# Side-chain replacements in a minibinder against UPF0260 protein PSEEN4031

A glutamate on an exposed strand of UPF0260 protein PSEEN4031, from Pseudomonas entomophila, offers a binder two holds: a backbone to pair with and an acidic side chain. Here a 93-residue minibinder is varied against that site, with replacements chosen by a script. All structures and binding outcomes are computational predictions, and none is measured in an assay.

Target sequence: MNADTAPFWRRKTLDQLDSKEWESLCDGCGLCCLQKLEDEEDNSVYYTSIACKLLDLQTCQCSDYPNRFKHVPDCIQLTPGKADQFKWLPPTCGYRLVSEGQDLPAWHHLVSGDRTQVHEQRISRSGRMLSENDVDEDDWEDHLIFRAG

Starting binder sequence: QKKSKAPNARRIKLKLPYKVIALITEEVEKEEREGKPLSDEERSFKILERVLEEYGDKPYVKTYLKMLKAKGALPAFKRNKDLYDRAIKVINQ

A model of the two together, with the target as the first chain:
């Protein structure tokens, strides 16, 4: 196989993607909307199962994506110019994988053709999250699920 | 002084047992994806069992278990009597 027939995420850097290609990298897992804790001693970053108040806990989609910055001023915004921050994204995130020169996993809809695989393979935490509205911030460290960086 | 660049991360002093629990949780969930799915209860039992087996002699596990008991989280483990008794033994030593 030559490079000209390879899928775009194997051929292009993030800043070379058009908007359709960029949007297609999102696997819909919703993990980037989970609250994170950073250890002040070694700067390691851990994800919790505590979700942003806007996240739909079953669909793993933002319930008000167009107005999210009104409600969550520091909501993450993924652009090619922020690739140096992608090491803190979930290890399975397509934006992180491509920024690191990795291939997309077999369950990613661009590889499998099936957008439900992210849920069926339990990459997402559909039905396995708690809203930040229901958990005191002092208790978030009880809910760590994986390390990102 | 180096500060975190991680977006939306709350910067705290993470206690060692929580980091250990996160690593074990990740391991158990990976094994689950490669094998048969676990119910939420089965997963919780497997995580605690592995914590006790691998780290049960560490002082921070006793502290963690005492905190679970104080928050009312341990009674759910009574459905696995042997595991519950092991956790209580660690708390009481």
């Amino acid at each position: 196989m030559n490079a000209d027939t390879a899928p775009f995420w194997r051929r292009k850097t993030l800043d070379q993607l058009d908007s359709k290609e960029w949007e297609s990298l999102c696997d819909g897992c919703g993990l980037c909307c989970l609250q994170k804790l950073e250890d002040e001693e070694d700067n390691s970053v851990y994800y919790t199962s505590i979700a942003c108040k806007l996240l739909d806990l079953q669909t793993c989609q933002c319930s008000d994506y167009p107005n999210r910055f009104k409600h969550v001023p520091d909501c993450i915004q993924l652009t090619p110019g922020k690739a140096d921050q992608f090491k803190w994204l979930p290890p399975t995130c397509g934006y992180r994988l491509v920024s690191e020169g990795q291939d997309l996993p077999a369950w990613h809809h661009l590889v499998s053709g099936d957008r439900t695989q992210v849920h069926e393979q339990r990459i997402s935490r559909s039905g396995r999250m708690l809203s930040e509205n229901d958990v005191d911030e002092d208790d978030w460290e009880d809910h760590l699920i994986f390390r990102a960086g | 002084q180096k500060k975190s660049k991680a977006p939306n991360a709350r910067r705290i002093k993470l206690k060692l047992p929580y980091k250990v629990i996160a690593l074990i949780t990740e391991e158990v969930e990976k094994e689950e994806r490669e094998g048969k799915p676990l119910s939420d209860e089965e997963r919780s039992f497997k995580i605690l069992e592995r914590v006790l087996e691998e780290y049960g002699d560490k002082p921070y596990v006793k502290t963690y278990l005492k905190m679970l008991k104080a928050k009312g989280a341990l009674p759910a483990f009574k459905r696995n009597k042997d595991l519950y008794d092991r956790a209580i033994k660690v708390i009481n030593q």

The glutamate is target E38. Binder residues R10 to I12 form a short strand that pairs with the backbone of target K36, E38 and E40. The preceding loop lies against target W88, while the binder's first helix crosses target Y46, L144 and F146. Each variant is built on, and compared with, the best design so far.

## A9Q, I12N, E32Q and R43E

Together, A9Q, I12N, E32Q and R43E are predicted to leave the binder holding the target far less tightly. Binder N12 keeps the strand pairing but loses the isoleucine's packing against target L37 and E141, and Q9 gives up target K36. Binder Q32 trades a salt bridge with target R122 for a hydrogen bond, while E43 gains salt bridges to target R122 and R128. The whole binder shifts. A short polar side chain may suit target L37 poorly, but no replacement is isolated. The starting design is retained.

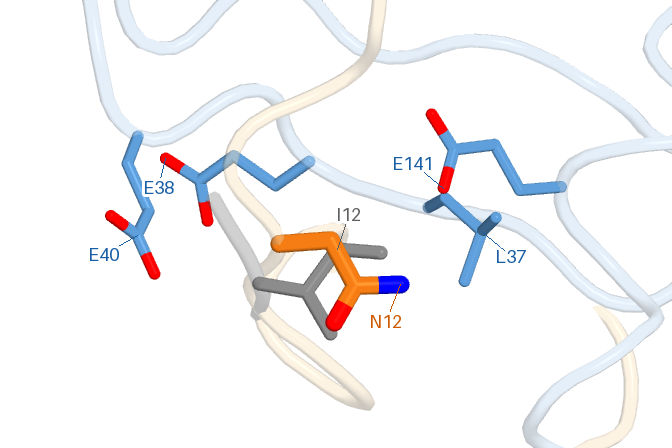
Binder I12N is shown with the old side chain in gray, the new one in orange, and target L37, E38, E40 and E141 in blue. These views use one predicted model apiece and draw its polar contacts as dashes; the text counts only contacts that most of the models share.

## E26Q and P75E

The E26Q and P75E variant is modelled to bind slightly more strongly. Binder Q26, in the first helix, rests on target F146 as the glutamate does, and adds a hydrogen bond to the backbone of target R147. An amide can donate such a bond whereas a carboxylate cannot, which may explain the gain. Binder position 75 has no lasting target contact, although a contribution cannot be excluded. Both replacements are carried forward.

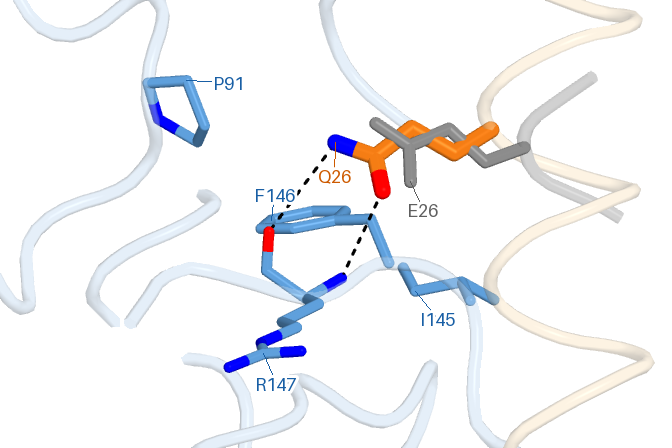
Binder E26Q is shown with target P91, I145, F146 and R147.

## R11Y

R11Y in the binder strand is expected to leave affinity essentially intact. Tyrosine still lies against target E38 and E40, but lacks the arginine's salt bridge to E38 and its hydrogen bonds to target E40 and N43. Packing may therefore be enough at this position. R11 is retained.

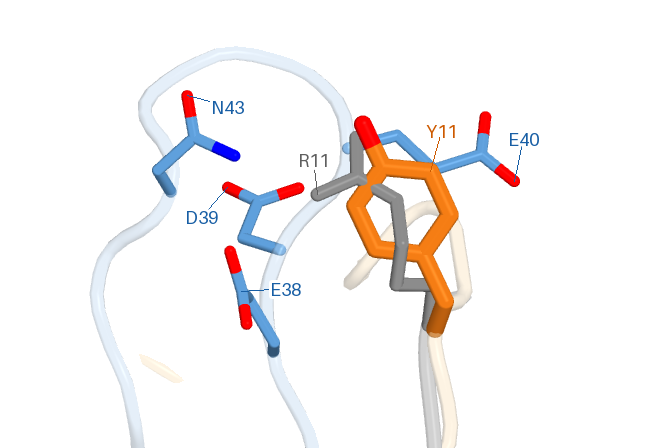
Binder R11Y is shown with target E38, D39, E40 and N43.

## D82E

Predicted affinity after D82E is about unchanged. This position in the binder's fifth helix has no persistent contact with the target before or after, and the replacement conserves the charge. It is not adopted.

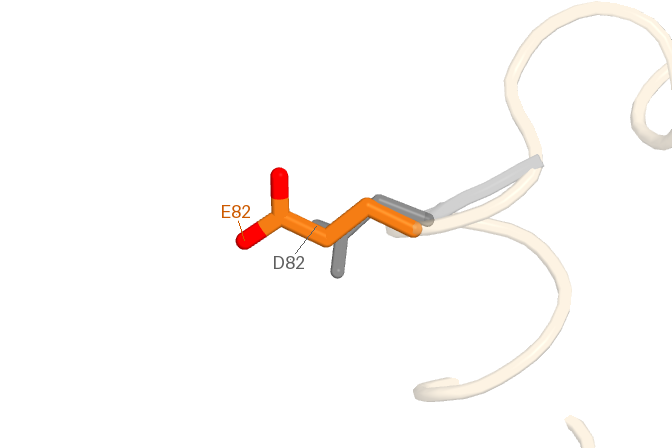
Binder D82E is shown, with no target residue near enough to draw.

## I12V

With I12V, computed binding stays about where it is. Valine preserves the backbone hydrogen bonds to target E38 and E40 and still meets target L37, though it no longer reaches target E141. Both side chains are β-branched and suit a strand, which plausibly explains the tolerance. I12 is retained.

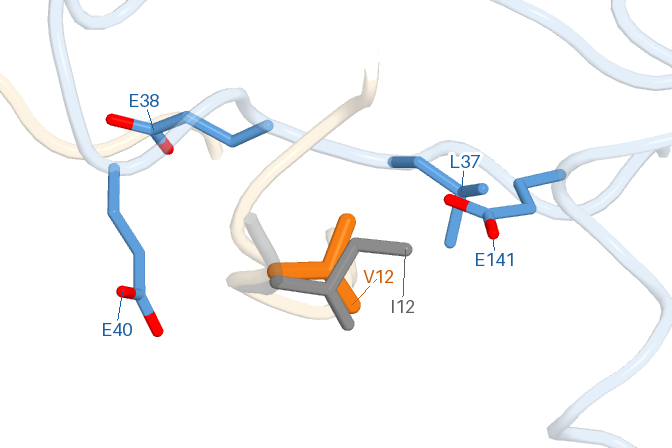
Binder I12V is shown with target L37, E38, E40 and E141.

## N8E

The predicted effect of N8E on binding is neutral. In the binder's N-terminal loop, a hydrogen bond to the backbone of target D74 gives way to packing against target D74 and I76. The exchange appears to be roughly even, and N8 stays.

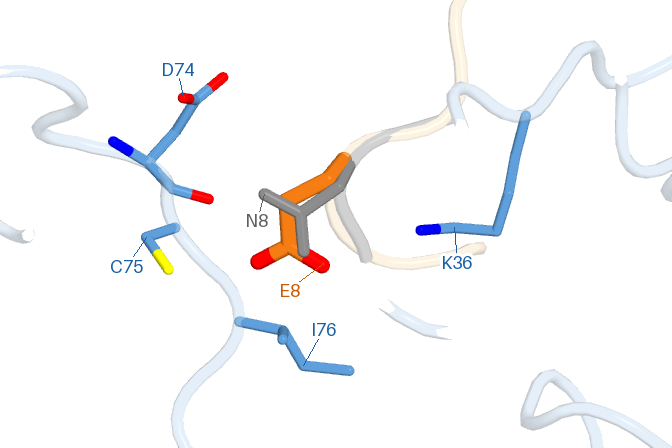
Binder N8E is shown with target K36, D74, C75 and I76.

## L14M and R33V

L14M with R33V is predicted to loosen the binder's hold on the target. Binder L14, just after the strand, sits among target L37, D39, Y46 and L144, and methionine exchanges the L144 contact for one with target E38. In the first helix, binder R33 lies against target Q121 and I123, whereas valine only grazes Q121. Either a poorer fit of the unbranched methionine or the shorter reach of valine could be responsible. Neither is kept.

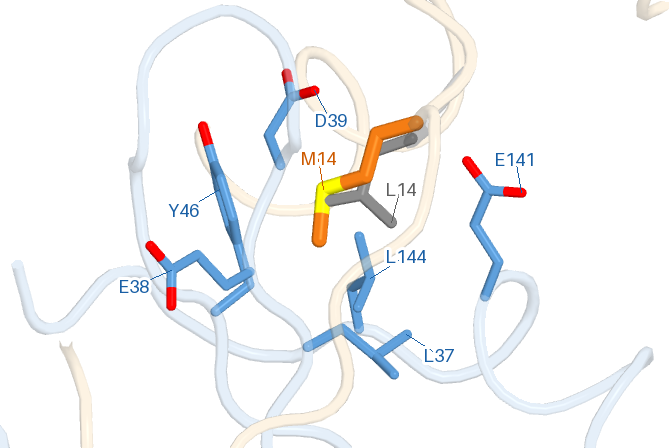
Binder L14M is shown with target L37, E38, D39, Y46, E141 and L144.

## K5E

The K5E variant is modelled to bind more strongly. Binder K5 only brushes target E38 and W88, while E5 settles against target Q85. The surrounding loop rearranges its contacts: binder S4 gains a backbone hydrogen bond to target E38 and binder P7 meets target I76, as hydrogen bonds to target K36 and D74 disappear. The benefit may come from how the loop sits as a whole, since the glutamate forms no salt bridge. K5E is carried forward.

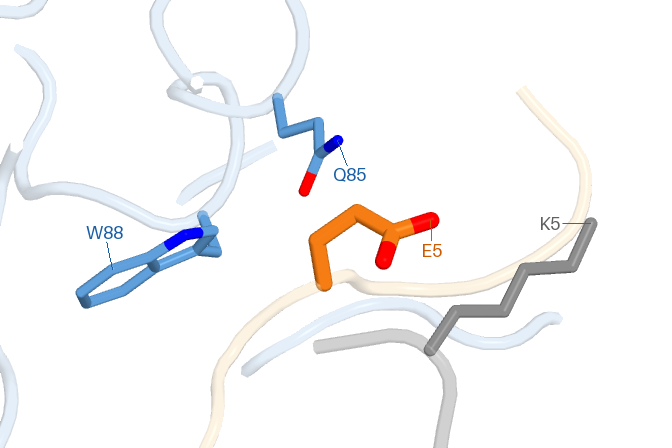
Binder K5E is shown with target Q85 and W88.

## G56S and K71R

G56S and K71R in the binder are expected to lower affinity slightly. Binder R71, in the third helix, forms a salt bridge with target D142, where the lysine of the best design so far has no stable contact. Loop position 56 stays clear of the target. These contacts do not explain the decline, although losing glycine's flexibility could strain the loop. The pair is discarded.

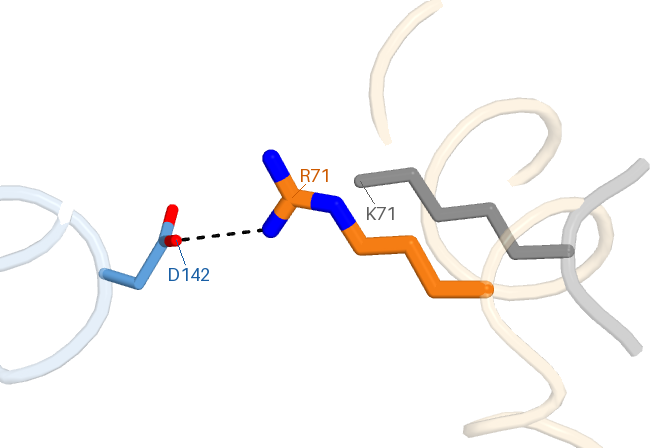
Binder K71R is shown with target D142.

## R11L and I12R

Predicted affinity after R11L and I12R is essentially the same. Binder L11 lies against target E38 and E40 without the arginine's polar bonds, much as tyrosine does. Binder R12 keeps the strand pairing and the contact with target L37, and adds a salt bridge to target E137. Its long aliphatic stem may stand in for isoleucine in a way that asparagine cannot. Neither replacement is adopted.

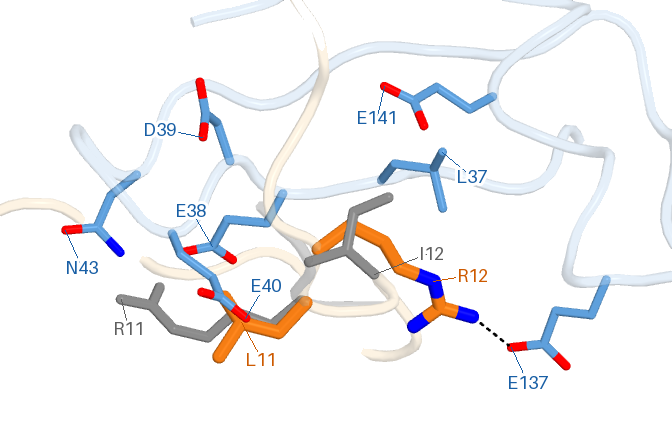
Binder I12R and R11L are shown with target L37, E38, D39, E40, N43, E137 and E141.

## S44D, G56S, D85S and I91L

With S44D, G56S, D85S and I91L, computed binding goes down. None of these positions, spread over the second helix, a loop and the fifth helix, engages the target consistently. Elsewhere, binder K15 loses its salt bridge to target E141 amid other gains and losses, so the effect is presumably indirect. G56S now appears in two variants predicted to be weaker, but in neither is it isolated. The set is not kept.

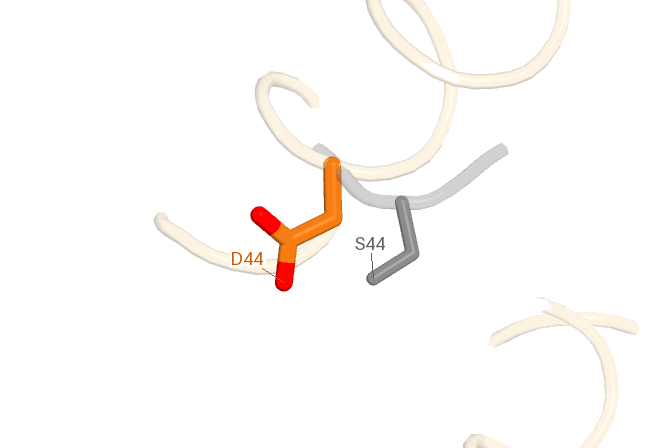
Binder S44D is shown, with no target residue within drawing range.

## L16K, S44D, K62E and D85S

The predicted effect of L16K, S44D, K62E and D85S on binding is favorable. All four lie in binder helices and lack lasting target contacts, before or after. The third helix nevertheless gains a hold on target D142, through a salt bridge from binder K66 and packing by M67, while the N-terminal loop loses some contacts. S44D and D85S also occur in the preceding variant, suggesting that the accompanying replacements make the difference. All four are carried forward.

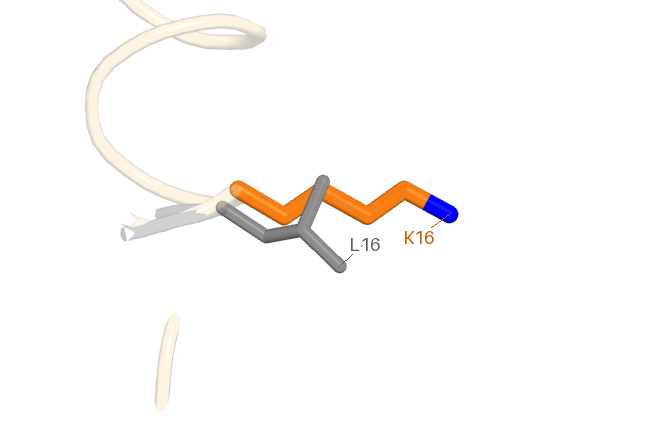
Binder L16K is shown, with no target residue close enough to include.

## K19W

K19W is predicted to leave the binder holding the target about as tightly. Binder K19, in the first helix, lies on target Y46 and forms a salt bridge with target D39. Tryptophan keeps only the Y46 contact, and its broad ring may compensate for the lost charge pair. K19 is retained.

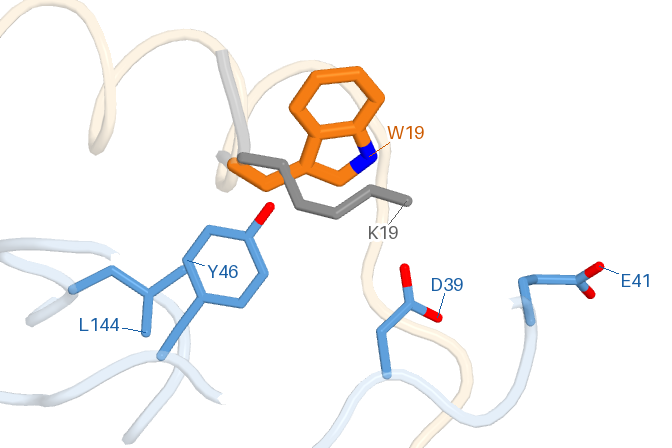
Binder K19W is shown with target D39, E41, Y46 and L144.

## L23Q

The L23Q variant is modelled to bind about as strongly. Glutamine preserves this first-helix position's contact with target R147 and adds a hydrogen bond to target Y46. The new bond may merely repay the cost of taking an amide out of water. L23 stays.

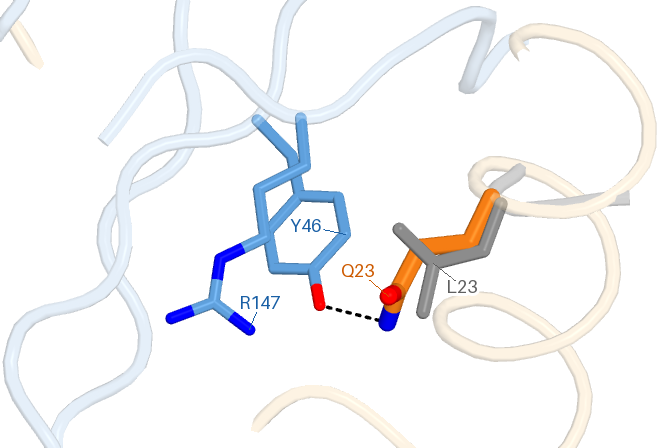
Binder L23Q is shown with target Y46 and R147.

## P7G, K15Y, Y18K and R33I

P7G, K15Y, Y18K and R33I are together expected to leave affinity largely intact. Binder Y15 loses the lysine's interactions with target E141, while K18 forms salt bridges to target E141 and D142, both previously contacted by the tyrosine. Binder G7 only skims target W88, as I33 does target I123. Moving the positive charge from position 15 to 18 may offset the losses. The set is not adopted.

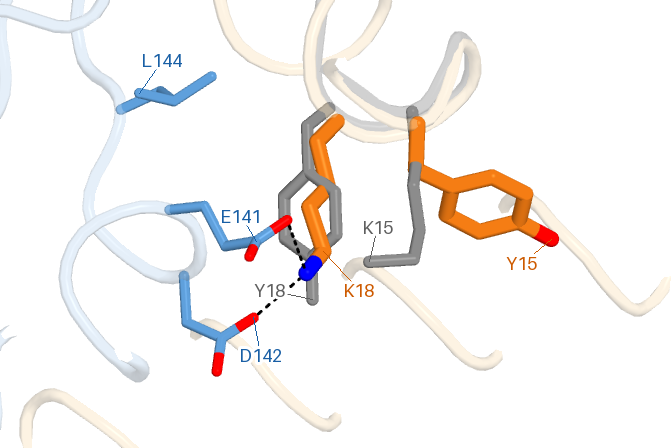
Binder Y18K and K15Y are shown with target E141, D142 and L144.

## L14I

Predicted affinity after L14I is little changed. Isoleucine meets target L37, D39, Y46 and E141, just as leucine does in the best design so far, and a backbone hydrogen bond to D39 appears. This patch seems to accept either branched hydrophobic side chain. L14 is retained.

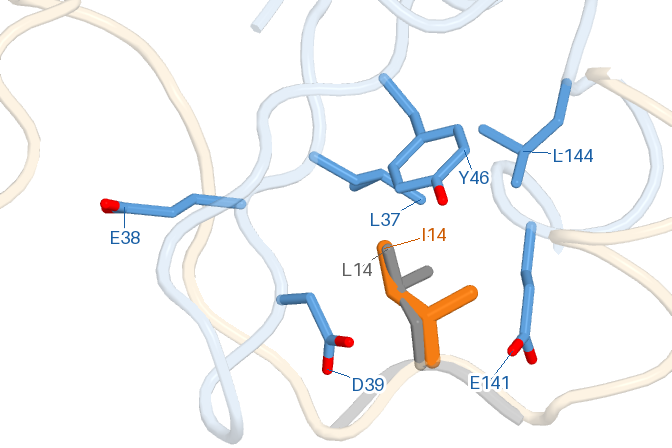
Binder L14I is shown with target L37, E38, D39, Y46, E141 and L144.

## P37K, D40N, D44S and I88E

With P37K, D40N, D44S and I88E, computed binding falls. In the second helix, binder N40 loses the aspartate's salt bridge to target R122, and the other positions have no sustained target contact. Binder K66 also releases target D142. Removing negative charge near the target's arginines is a plausible cause, but the individual effects cannot be separated. The set is discarded.

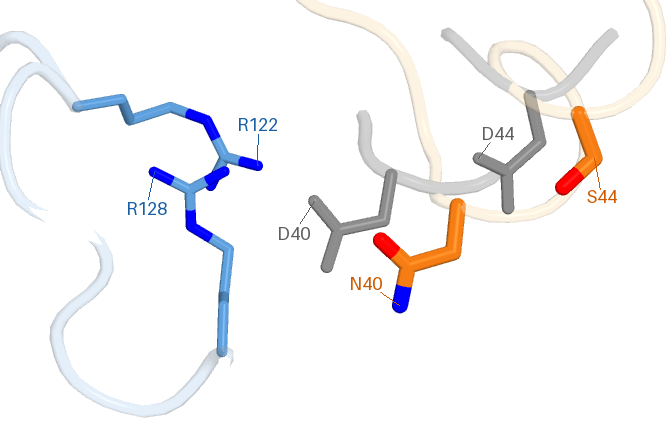
Binder D40N and D44S are shown with target R122 and R128.

## The design with K5E, L16K, E26Q, S44D, K62E, P75E and D85S

The best design overall carries these seven replacements. It is predicted to bind far more strongly than the starting design, and its interface is modelled with confidence. Only E5 and Q26 among the new residues contact the target consistently, so part of the gain is probably indirect.

Final binder sequence: QKKSEAPNARRIKLKKPYKVIALITQEVEKEEREGKPLSDEERDFKILERVLEEYGDKPYVETYLKMLKAKGALEAFKRNKDLYSRAIKVINQ

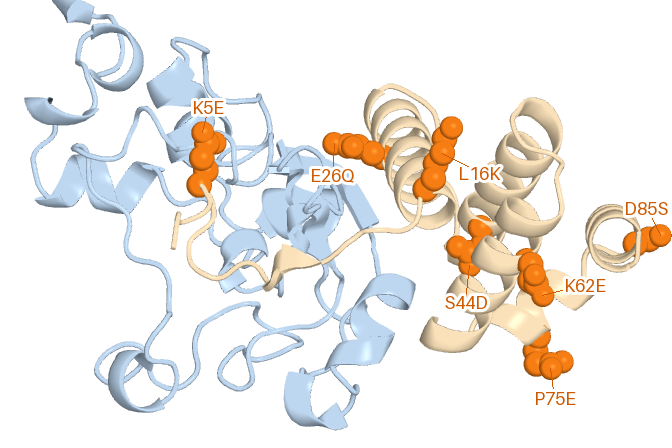
The whole final complex is shown with the target in pale blue, the binder in pale orange, and side chains that differ from the start as orange spheres.

## What the target asks of a binder

The predictions favor a binder whose strand pairs, through positions 10 and 12, with the backbone of target K36, E38 and E40, with R10 reaching target E137 and D138. Binder position 11 appears to need packing surface more than charge. Position 12 accepts isoleucine, valine or, alongside R11L, arginine, all able to lie against target L37. Position 14 is suited by leucine or isoleucine next to target L37 and Y46.

Around this core, the favored binder has glutamate at position 5 in the loop over target W88, lysine or tryptophan at 19 against target Y46, and glutamine at 26 beside target F146 and R147. Its charges complement the surface: binder lysines face target E141 and D142, while binder D40 and E29 face target R122 and R125.

The predictions argue for caution with asparagine at binder position 12, methionine at 14 combined with valine at 33, loss of G56, and removal of the acids at 40 and 44, although each is seen only within a group of replacements. They also give little reason to add a salt bridge or hydrogen bond for its own sake, since several variants gain one without any improvement in predicted binding.